Point mutations in a minibinder against an Aquibacillus YpoC family protein

The target was a YpoC family protein from Aquibacillus, possibly a single domain of it. Its sequence was: MFDKGKQYIAEWKRSKDTIATLYNERKYKDAVEPMLQQVTAFKKALYEVNKKNDSSRETFQSDVKDFSYKPMNVTDRVTFIEENPEQYHCYIQLNELFMELEKIYARAEIMEARNS

The starting design was an 86-residue minibinder: DDDEEEVKEIIRKFSGNIFKFEIMLKRAKKSGKIDRKQFKEYKEVFTEISDKMGENADVDSPEELSDYLEELQKEMKKFEKKIKKQ

Here is the predicted structure of the unmutated complex.
């Protein structure tokens, strides 16, 4: 139940320190691609826990309006990271989003078990 | 350990304050209270603080990380005070 999103969360946990090292070493441009890849993984996991599909015809902002399980201000926070992935404070924000998502997954699994 | 939990709390507060500051800057720019040049200048201020924190995060004590949080909070208060006078 929600297996793909759990894999994305686990991958963030495994790679976040390597990504942080890029900022520590002032390799800001090198952080851009792995950060954007992790934002994509975060969004995929958020769609999964809400049982929604990412339509190419709708924006993330529009899709999120229908989500029951989401971090506070998730649209603005994701946009903030996507616009500034080279900045360390966006790494911090993404880590917060993944921690919140893990709690969301735990809650959603309890709710699914109760409705089974 | 206790230091690890203290570091996590400082980083969490820093993250929340940076996000709040970015929102405050965007709103001030949209409302015309600051122009594009001022917006860029304020972004550079908190970006510099953030970059210093990131460059030292693997070796810094909770005290040093707390200093970066305090520096950010001071800049936010200065900005809020300036905007309220307009």
């Amino acid at each position: 139940m929600f297996d793909k999103g759990k894999q994305y969360i686990a991958e963030w946990k495994r790679s976040k320190d390597t990504i942080a090292t890029l900022y520590n070493e002032r390799k800001y441009k090198d952080a851009v691609e792995p950060m954007l890849q992790q934002v994509t993984a975060f969004k995929k996991a958020l769609y999964e826990v809400n049982k929604k599909n990412d339509s190419s015809r709708e924006t993330f902002q529009s899709d999120v309006k229908d989500f029951s399980y989401k971090p506070m201000n998730v649209t603005d926070r994701v946009t903030f990271i996507e616009e500034n992935p080279e900045q360390y404070h966006c790494y911090i924000q993404l880590n917060e989003l993944f921690m919140e998502l893990e709690k969301i997954y735990a809650r959603a699994e309890i709710m699914e078990a109760r409705n089974s | 350990d206790d230091d690890e939990e203290e570091v996590k709390e400082i980083i969490r507060k820093f993250s929340g304050n940076i996000f709040k500051f970015e929102i405050m800057l965007k709103r001030a720019k949209k409302s015309g209270k600051i122009d594009r040049k001022q917006f860029k200048e304020y972004k550079e201020v908190f970006t510099e603080i953030s970059d210093k924190m990131g460059e030292n995060a693997d070796v810094d004590s909770p005290e040093e990380l707390s200093d970066y949080l305090e520096e950010l909070q001071k800049e936010m208060k200065k900005f809020e005070k300036k905007i309220k006078k307009q």

The site on the target comprised the helical residues Tyr23, Asn24, Tyr28, Asp76, Arg77, Phe80, Tyr88, His89, Ile92, Gln93 and Glu96, together with the loop residues Arg26, Asn73, Asn84, Glu86 and Gln87. The binder faced it with its first two helices. All structures and binding effects described here were computed, and none was measured. Mutations were made in the binder, and each step was compared with the best design so far, called the baseline.

The first step, Arg12Gly, removed a helix 1 side chain that lay against target Glu96. The variant scored below the baseline, and its placement on the target was uncertain. Glycine probably cost both a positive charge beside the glutamate and some helical stability.

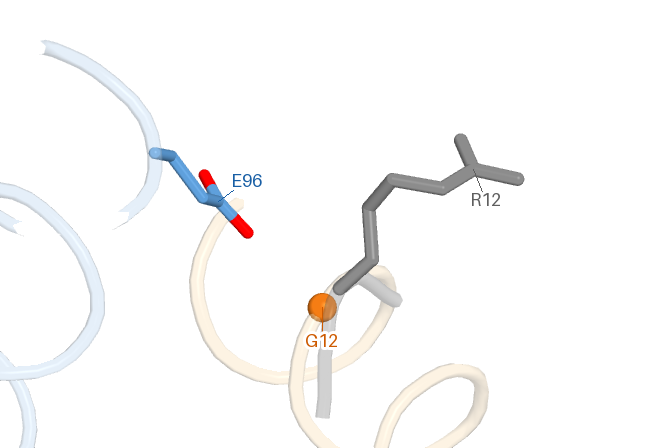
Arg12Gly beside target Glu96, with the old side chain in gray, the new residue in orange and the target in blue. In every panel, a dashed line is a polar contact in that particular model; the text follows the consensus of the predictions, so the two can differ.

Ser50Thr altered a helix 2 serine that rested on target His89 and hydrogen bonded to its backbone and side chain. Predicted binding was weaker, and no reliable bound structure emerged. Threonine retains the hydroxyl, so its added methyl group may have crowded the site or turned the hydroxyl away.

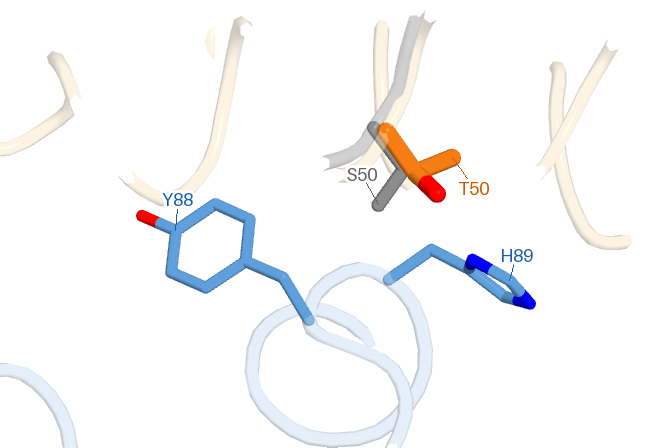
Ser50Thr, laid onto the earlier design's pose, with target Tyr88 and His89.

Ile18Asn replaced a helix 1 residue in contact with target Phe80 and His89. The mutation was predicted to destabilize the complex, whose arrangement became uncertain. A small amide was presumably a poor substitute for a hydrocarbon against these two rings.

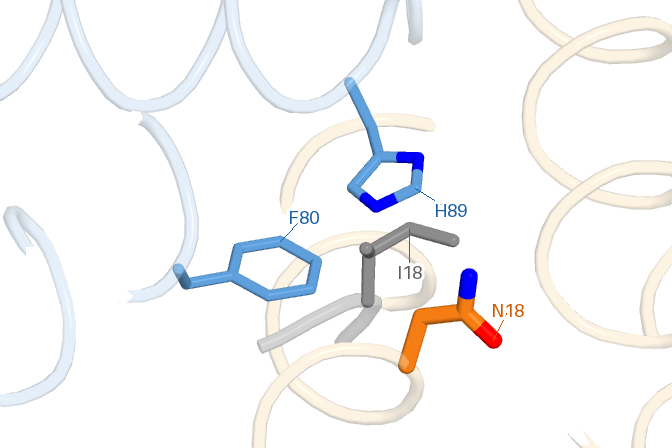
Ile18Asn with target Phe80 and His89.

Asn56Tyr enlarged a helix 2 residue that only grazed target Asn24. This design was inferior by the score and could not be placed with confidence. The marginal original contact did not explain the loss.

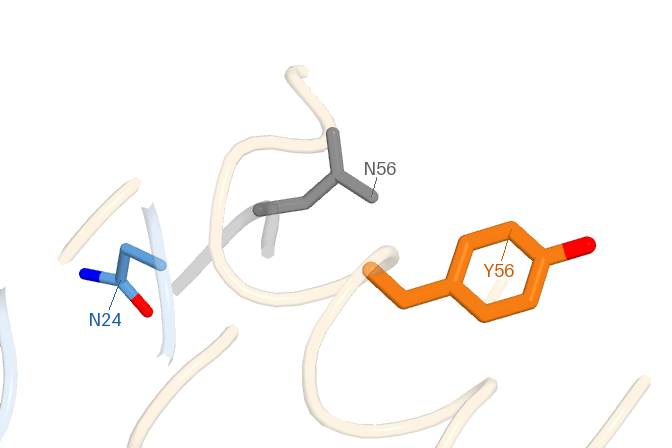
Asn56Tyr with target Asn24.

One position along, Ala57Leu changed a residue at the fringe of target Asn24 and Tyr88. It scored below the baseline, without a dependable model of the complex. There may have been too little room for leucine at this edge.

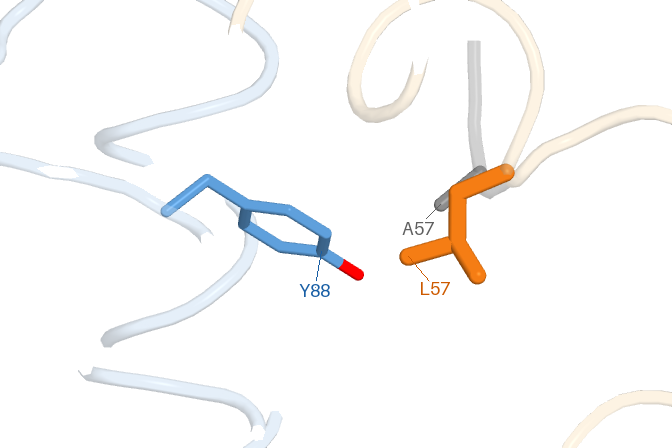
Ala57Leu, laid onto the earlier design's pose, with target Tyr88.

Phe46Asn removed a helix 2 ring that leaned on target His89. Predicted binding was essentially unchanged, and the baseline was retained. Asn46 made no persistent target contact. Elsewhere, binder Ser50 gained a hydrogen bond to the backbone of target Tyr88, while binder Ile18 lost target Phe80. The ring appeared dispensable, perhaps because these changes offset one another.

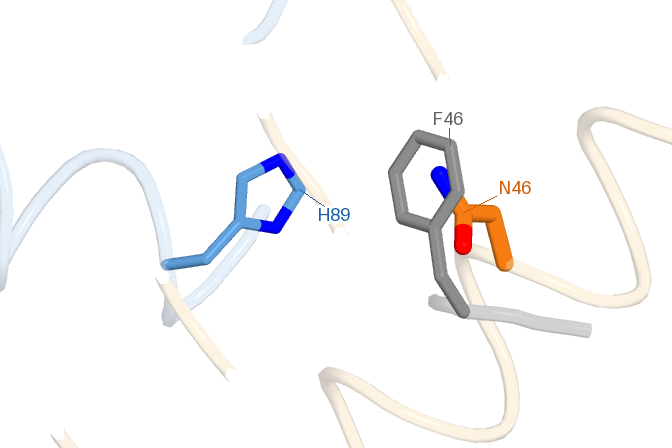
Phe46Asn with target His89.

Phe46Tyr instead added a hydroxyl to that same ring beside target His89. The variant scored above the starting design and became the baseline. Tyr46 still lay against His89, with no new hydrogen bond, so the contacts left the gain unexplained. A ring with a polar tip may simply have suited the partly polar surroundings.

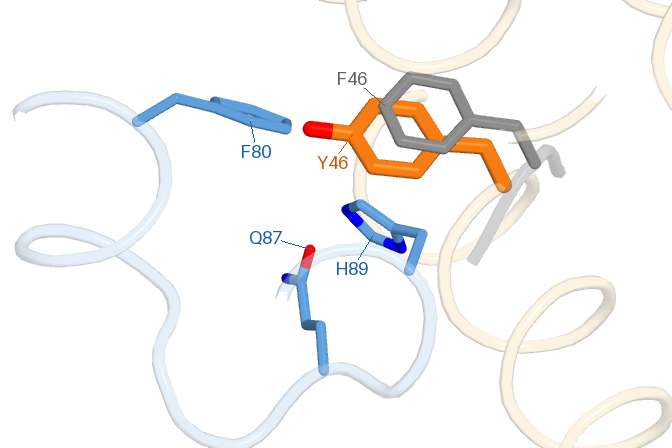
Phe46Tyr with target Phe80, Gln87 and His89.

The next step was Ile11Val + Gly54Gln. Ile11 in helix 1 had touched target Ile92, and the backbone of Gly54 in helix 2 had hydrogen bonded to target Asn24. Predicted binding was far weaker, and the binding mode was unresolved. Valine may have fallen short of Ile92, or glutamine may have been too large where the backbone approached the target; the two effects could not be separated.

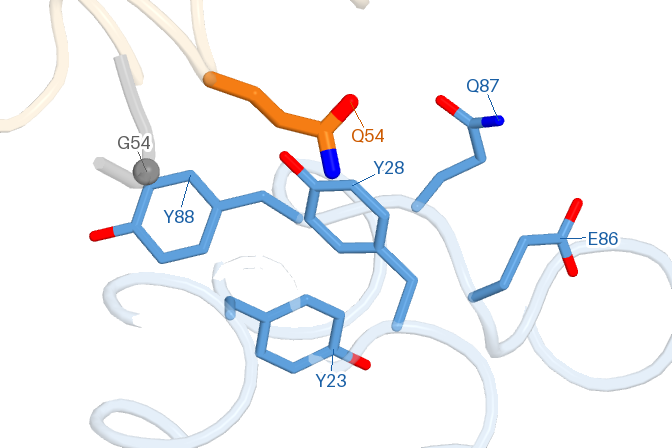
Gly54Gln, one of the paired mutations, with target Tyr23, Tyr28, Glu86, Gln87 and Tyr88.

Ser50Asp put a carboxylate in place of the hydroxyl at target His89. The result was inferior by the score, with no trustworthy bound structure. A charged group is costly to strip of water, which may have counted against it in so close a contact.

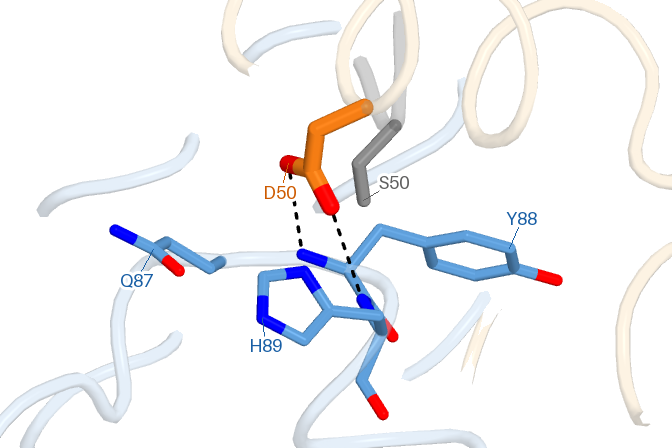
Ser50Asp with target Gln87, Tyr88 and His89.

Ile18Gln brought a longer amide to the position that had met target Phe80 and His89. It was predicted to destabilize the complex and left the binder's position in doubt. Taken with the asparagine result, this suggested that the position needed nonpolar character, which extra reach could not replace.

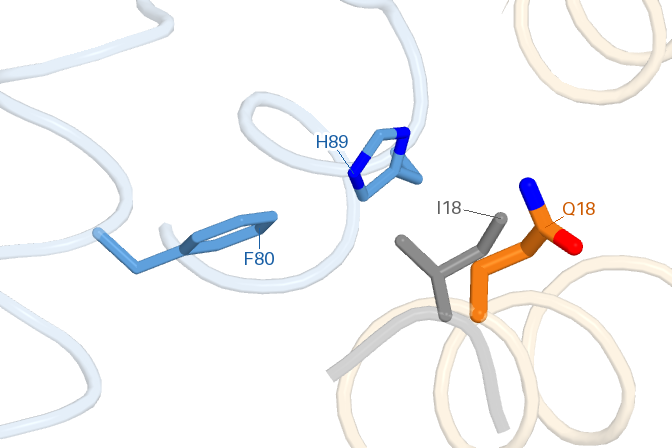
Ile18Gln with target Phe80 and His89.

Thr47Ile changed a helix 2 threonine that both touched and hydrogen bonded to target Gln87. The variant scored about level with the baseline and was not kept. Isoleucine preserved the contact without the hydrogen bond. Binder Arg12 gained a salt bridge to target Glu96, and binder Ser15 and Ser50 gained hydrogen bonds to the target backbone at His89 and Tyr88, respectively, while binder Ile18 lost target Phe80. The bond to Gln87 thus seemed either minor or compensated.

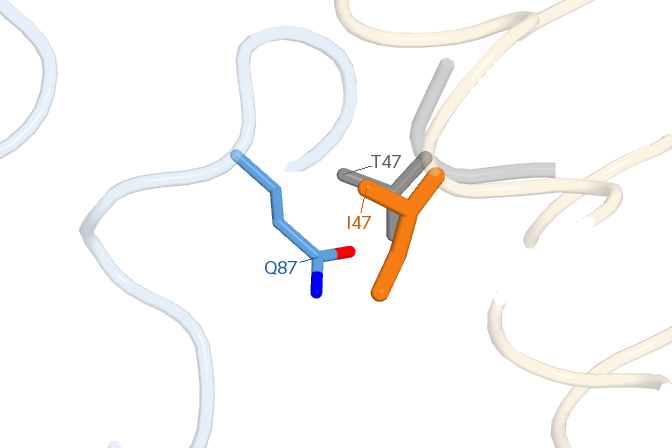
Thr47Ile with target Gln87.

Ser15Ala removed the hydroxyl from a helix 1 residue that contacted target Ile92 and hydrogen bonded to target Gln93. Predicted binding was stronger, and the mutation joined Tyr46 in the baseline. Ala15 nestled against both His89 and Ile92 of the target. Binder Ile11 reached target Tyr88, Arg12 formed a salt bridge with target Glu96, and Glu22 hydrogen bonded to target His89 and no longer sat near the like charge of target Glu83. Binder Ile18 and Phe19 lost contact with target Phe80 and Asp76, respectively. Alanine's nonpolar surface and preference for helices plausibly outweighed the lost hydrogen bond.

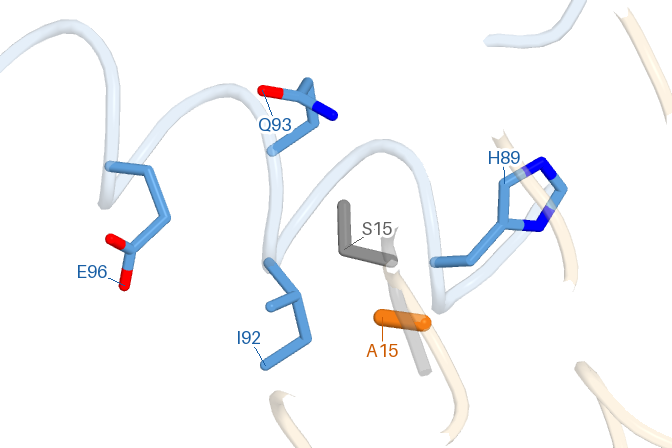
Ser15Ala with target His89, Ile92, Gln93 and Glu96.

Gly54Ala added a methyl group where the binder backbone bonded to target Asn24. This was predicted to stabilize the complex and was carried forward. Ala54 kept the bond and fitted against target Tyr23 and Tyr88, although binder Ile11 lost target Tyr88 and binder Glu55 lost hydrogen bonds to target Asn24 and Tyr28. The methyl probably filled a small aromatic recess while steadying the helix.

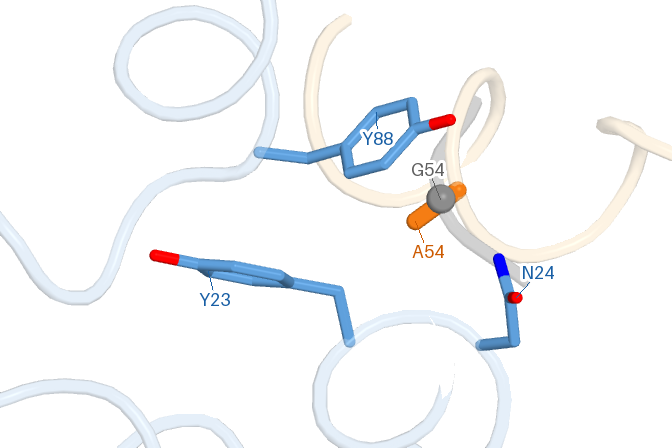
Gly54Ala with target Tyr23, Asn24 and Tyr88.

Lys43Tyr replaced a helix 2 lysine that hydrogen bonded to target Asn84. The design scored far below the baseline and had no well-defined position on the target. A rigid ring likely could not reproduce the flexible amine's bond, and losing a positive charge near target Glu86 may also have mattered.

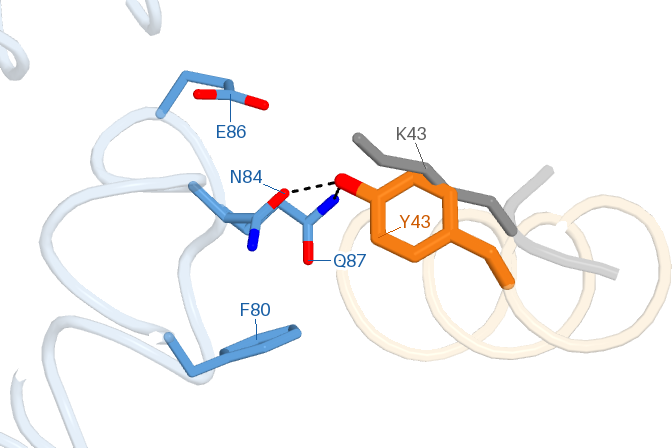
Lys43Tyr with target Phe80, Asn84, Glu86 and Gln87.

Ser50Ile changed the serine that by now bonded to the target backbone at both Tyr88 and His89, as well as to the His89 side chain. Predicted binding was much weaker, and the complex could not be modelled reliably. Isoleucine's side chain offers no hydrogen bonds, and its branched bulk probably fitted this polar niche badly.

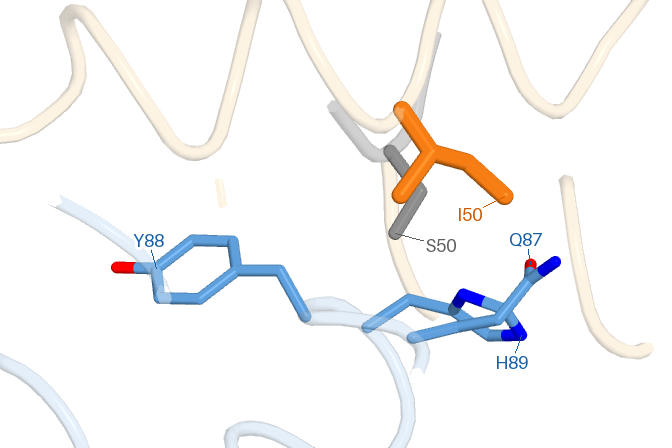
Ser50Ile with target Gln87, Tyr88 and His89.

Glu22Gln + Ala57Gly neutralized a helix 1 residue lying on target Phe80 and trimmed the helix 2 residue that skirted target Asn24 and Tyr88. The pair was superior by the score, and both entered the baseline. Gln22 stayed on Phe80 and hydrogen bonded to target His89, a bond that Glu22 no longer made in the preceding baseline. Gly57 had no lasting target contact. The bond and the removal of charge near target Glu83 offered a plausible explanation, but neither mutation was tested alone.

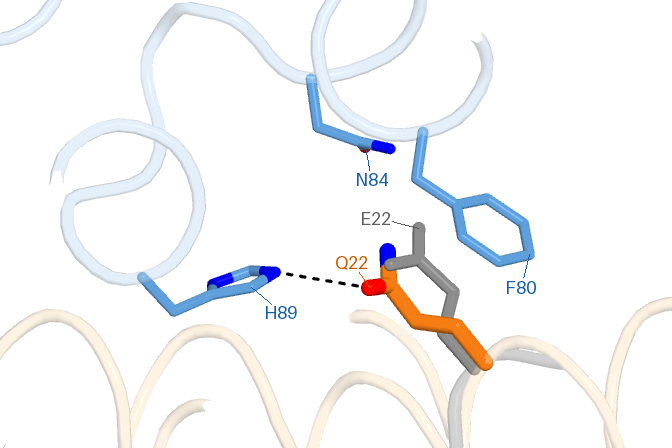
Glu22Gln, one of the paired mutations, with target Phe80, Asn84 and His89.

Ser50Asp was then repeated in this background, where the serine still bonded to target Tyr88 and His89. It was predicted to destabilize the complex greatly. Asp50 nevertheless kept those hydrogen bonds and touched target Gln87 and Tyr88, and binder Gln22 and Asp51 gained bonds to target Gln87 and Tyr28, respectively. However, binder Ile23 and Lys26 came away from target Phe80, and binder Lys43 lost its bond to target Asn84. The cost of burying a charge, together with these losses, may have exceeded the value of the added bonds.

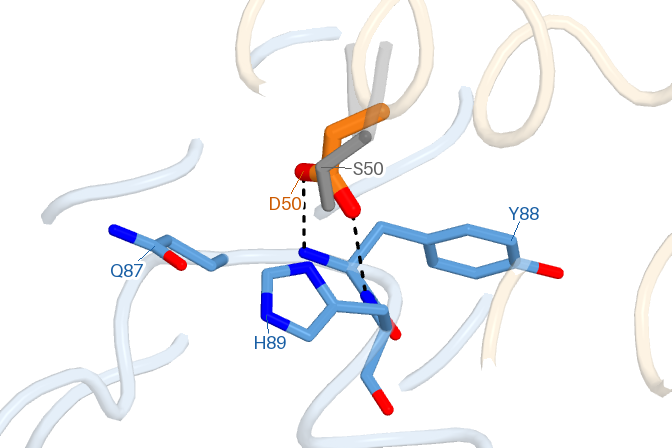
Ser50Asp in the later background, with target Gln87, Tyr88 and His89.

The best design overall carried Ser15Ala + Glu22Gln + Phe46Tyr + Gly54Ala + Ala57Gly. It scored far above the starting design, and its interface was predicted with confidence. Its sequence was: DDDEEEVKEIIRKFAGNIFKFQIMLKRAKKSGKIDRKQFKEYKEVYTEISDKMAENGDVDSPEELSDYLEELQKEMKKFEKKIKKQ

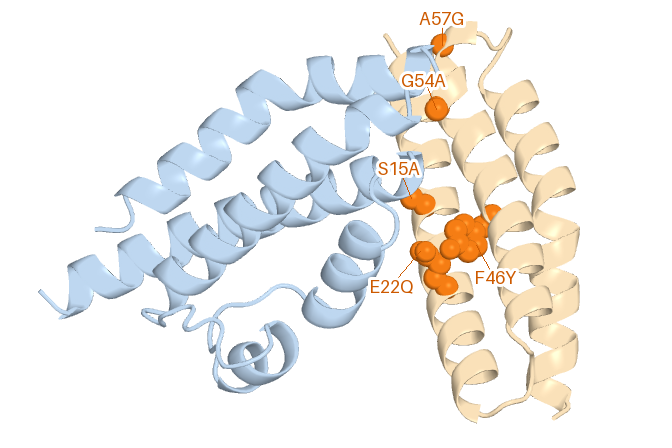
The final complex, with the target in pale blue, the binder in pale orange and side chains that differ from the start as orange spheres.

Taken together, the predictions favored a binder that surrounded target His89, using Ala15, Ile18 and Gln22 from helix 1 and Tyr46, Ser50 and Met53 from helix 2. Small side chains were preferred at the closest approaches: serine at 50 to bond with His89 and the target backbone, alanine at 15 against target His89 and Ile92, and alanine at 54 against target Tyr23 and Tyr88. Position 18 favored nonpolar isoleucine. Position 46 did best with tyrosine but tolerated asparagine, and position 47 accepted threonine or isoleucine. Gln22 and Gly57 were supported only as a pair. Binder Ile11 covered target Ile92, and binder Phe19, Ile23 and Lys26 covered target Phe80, although none of these was varied alone.

Around this center, the favored design retained Arg12 paired with target Glu96, Lys43 bonded to target Asn84, and the untested Glu55 paired with target Arg26. The predictions argued against branching or negative charge at 50, amides at 18, glycine at 12, tyrosine at 43, and added bulk at 56, 57 and possibly, beyond alanine, 54.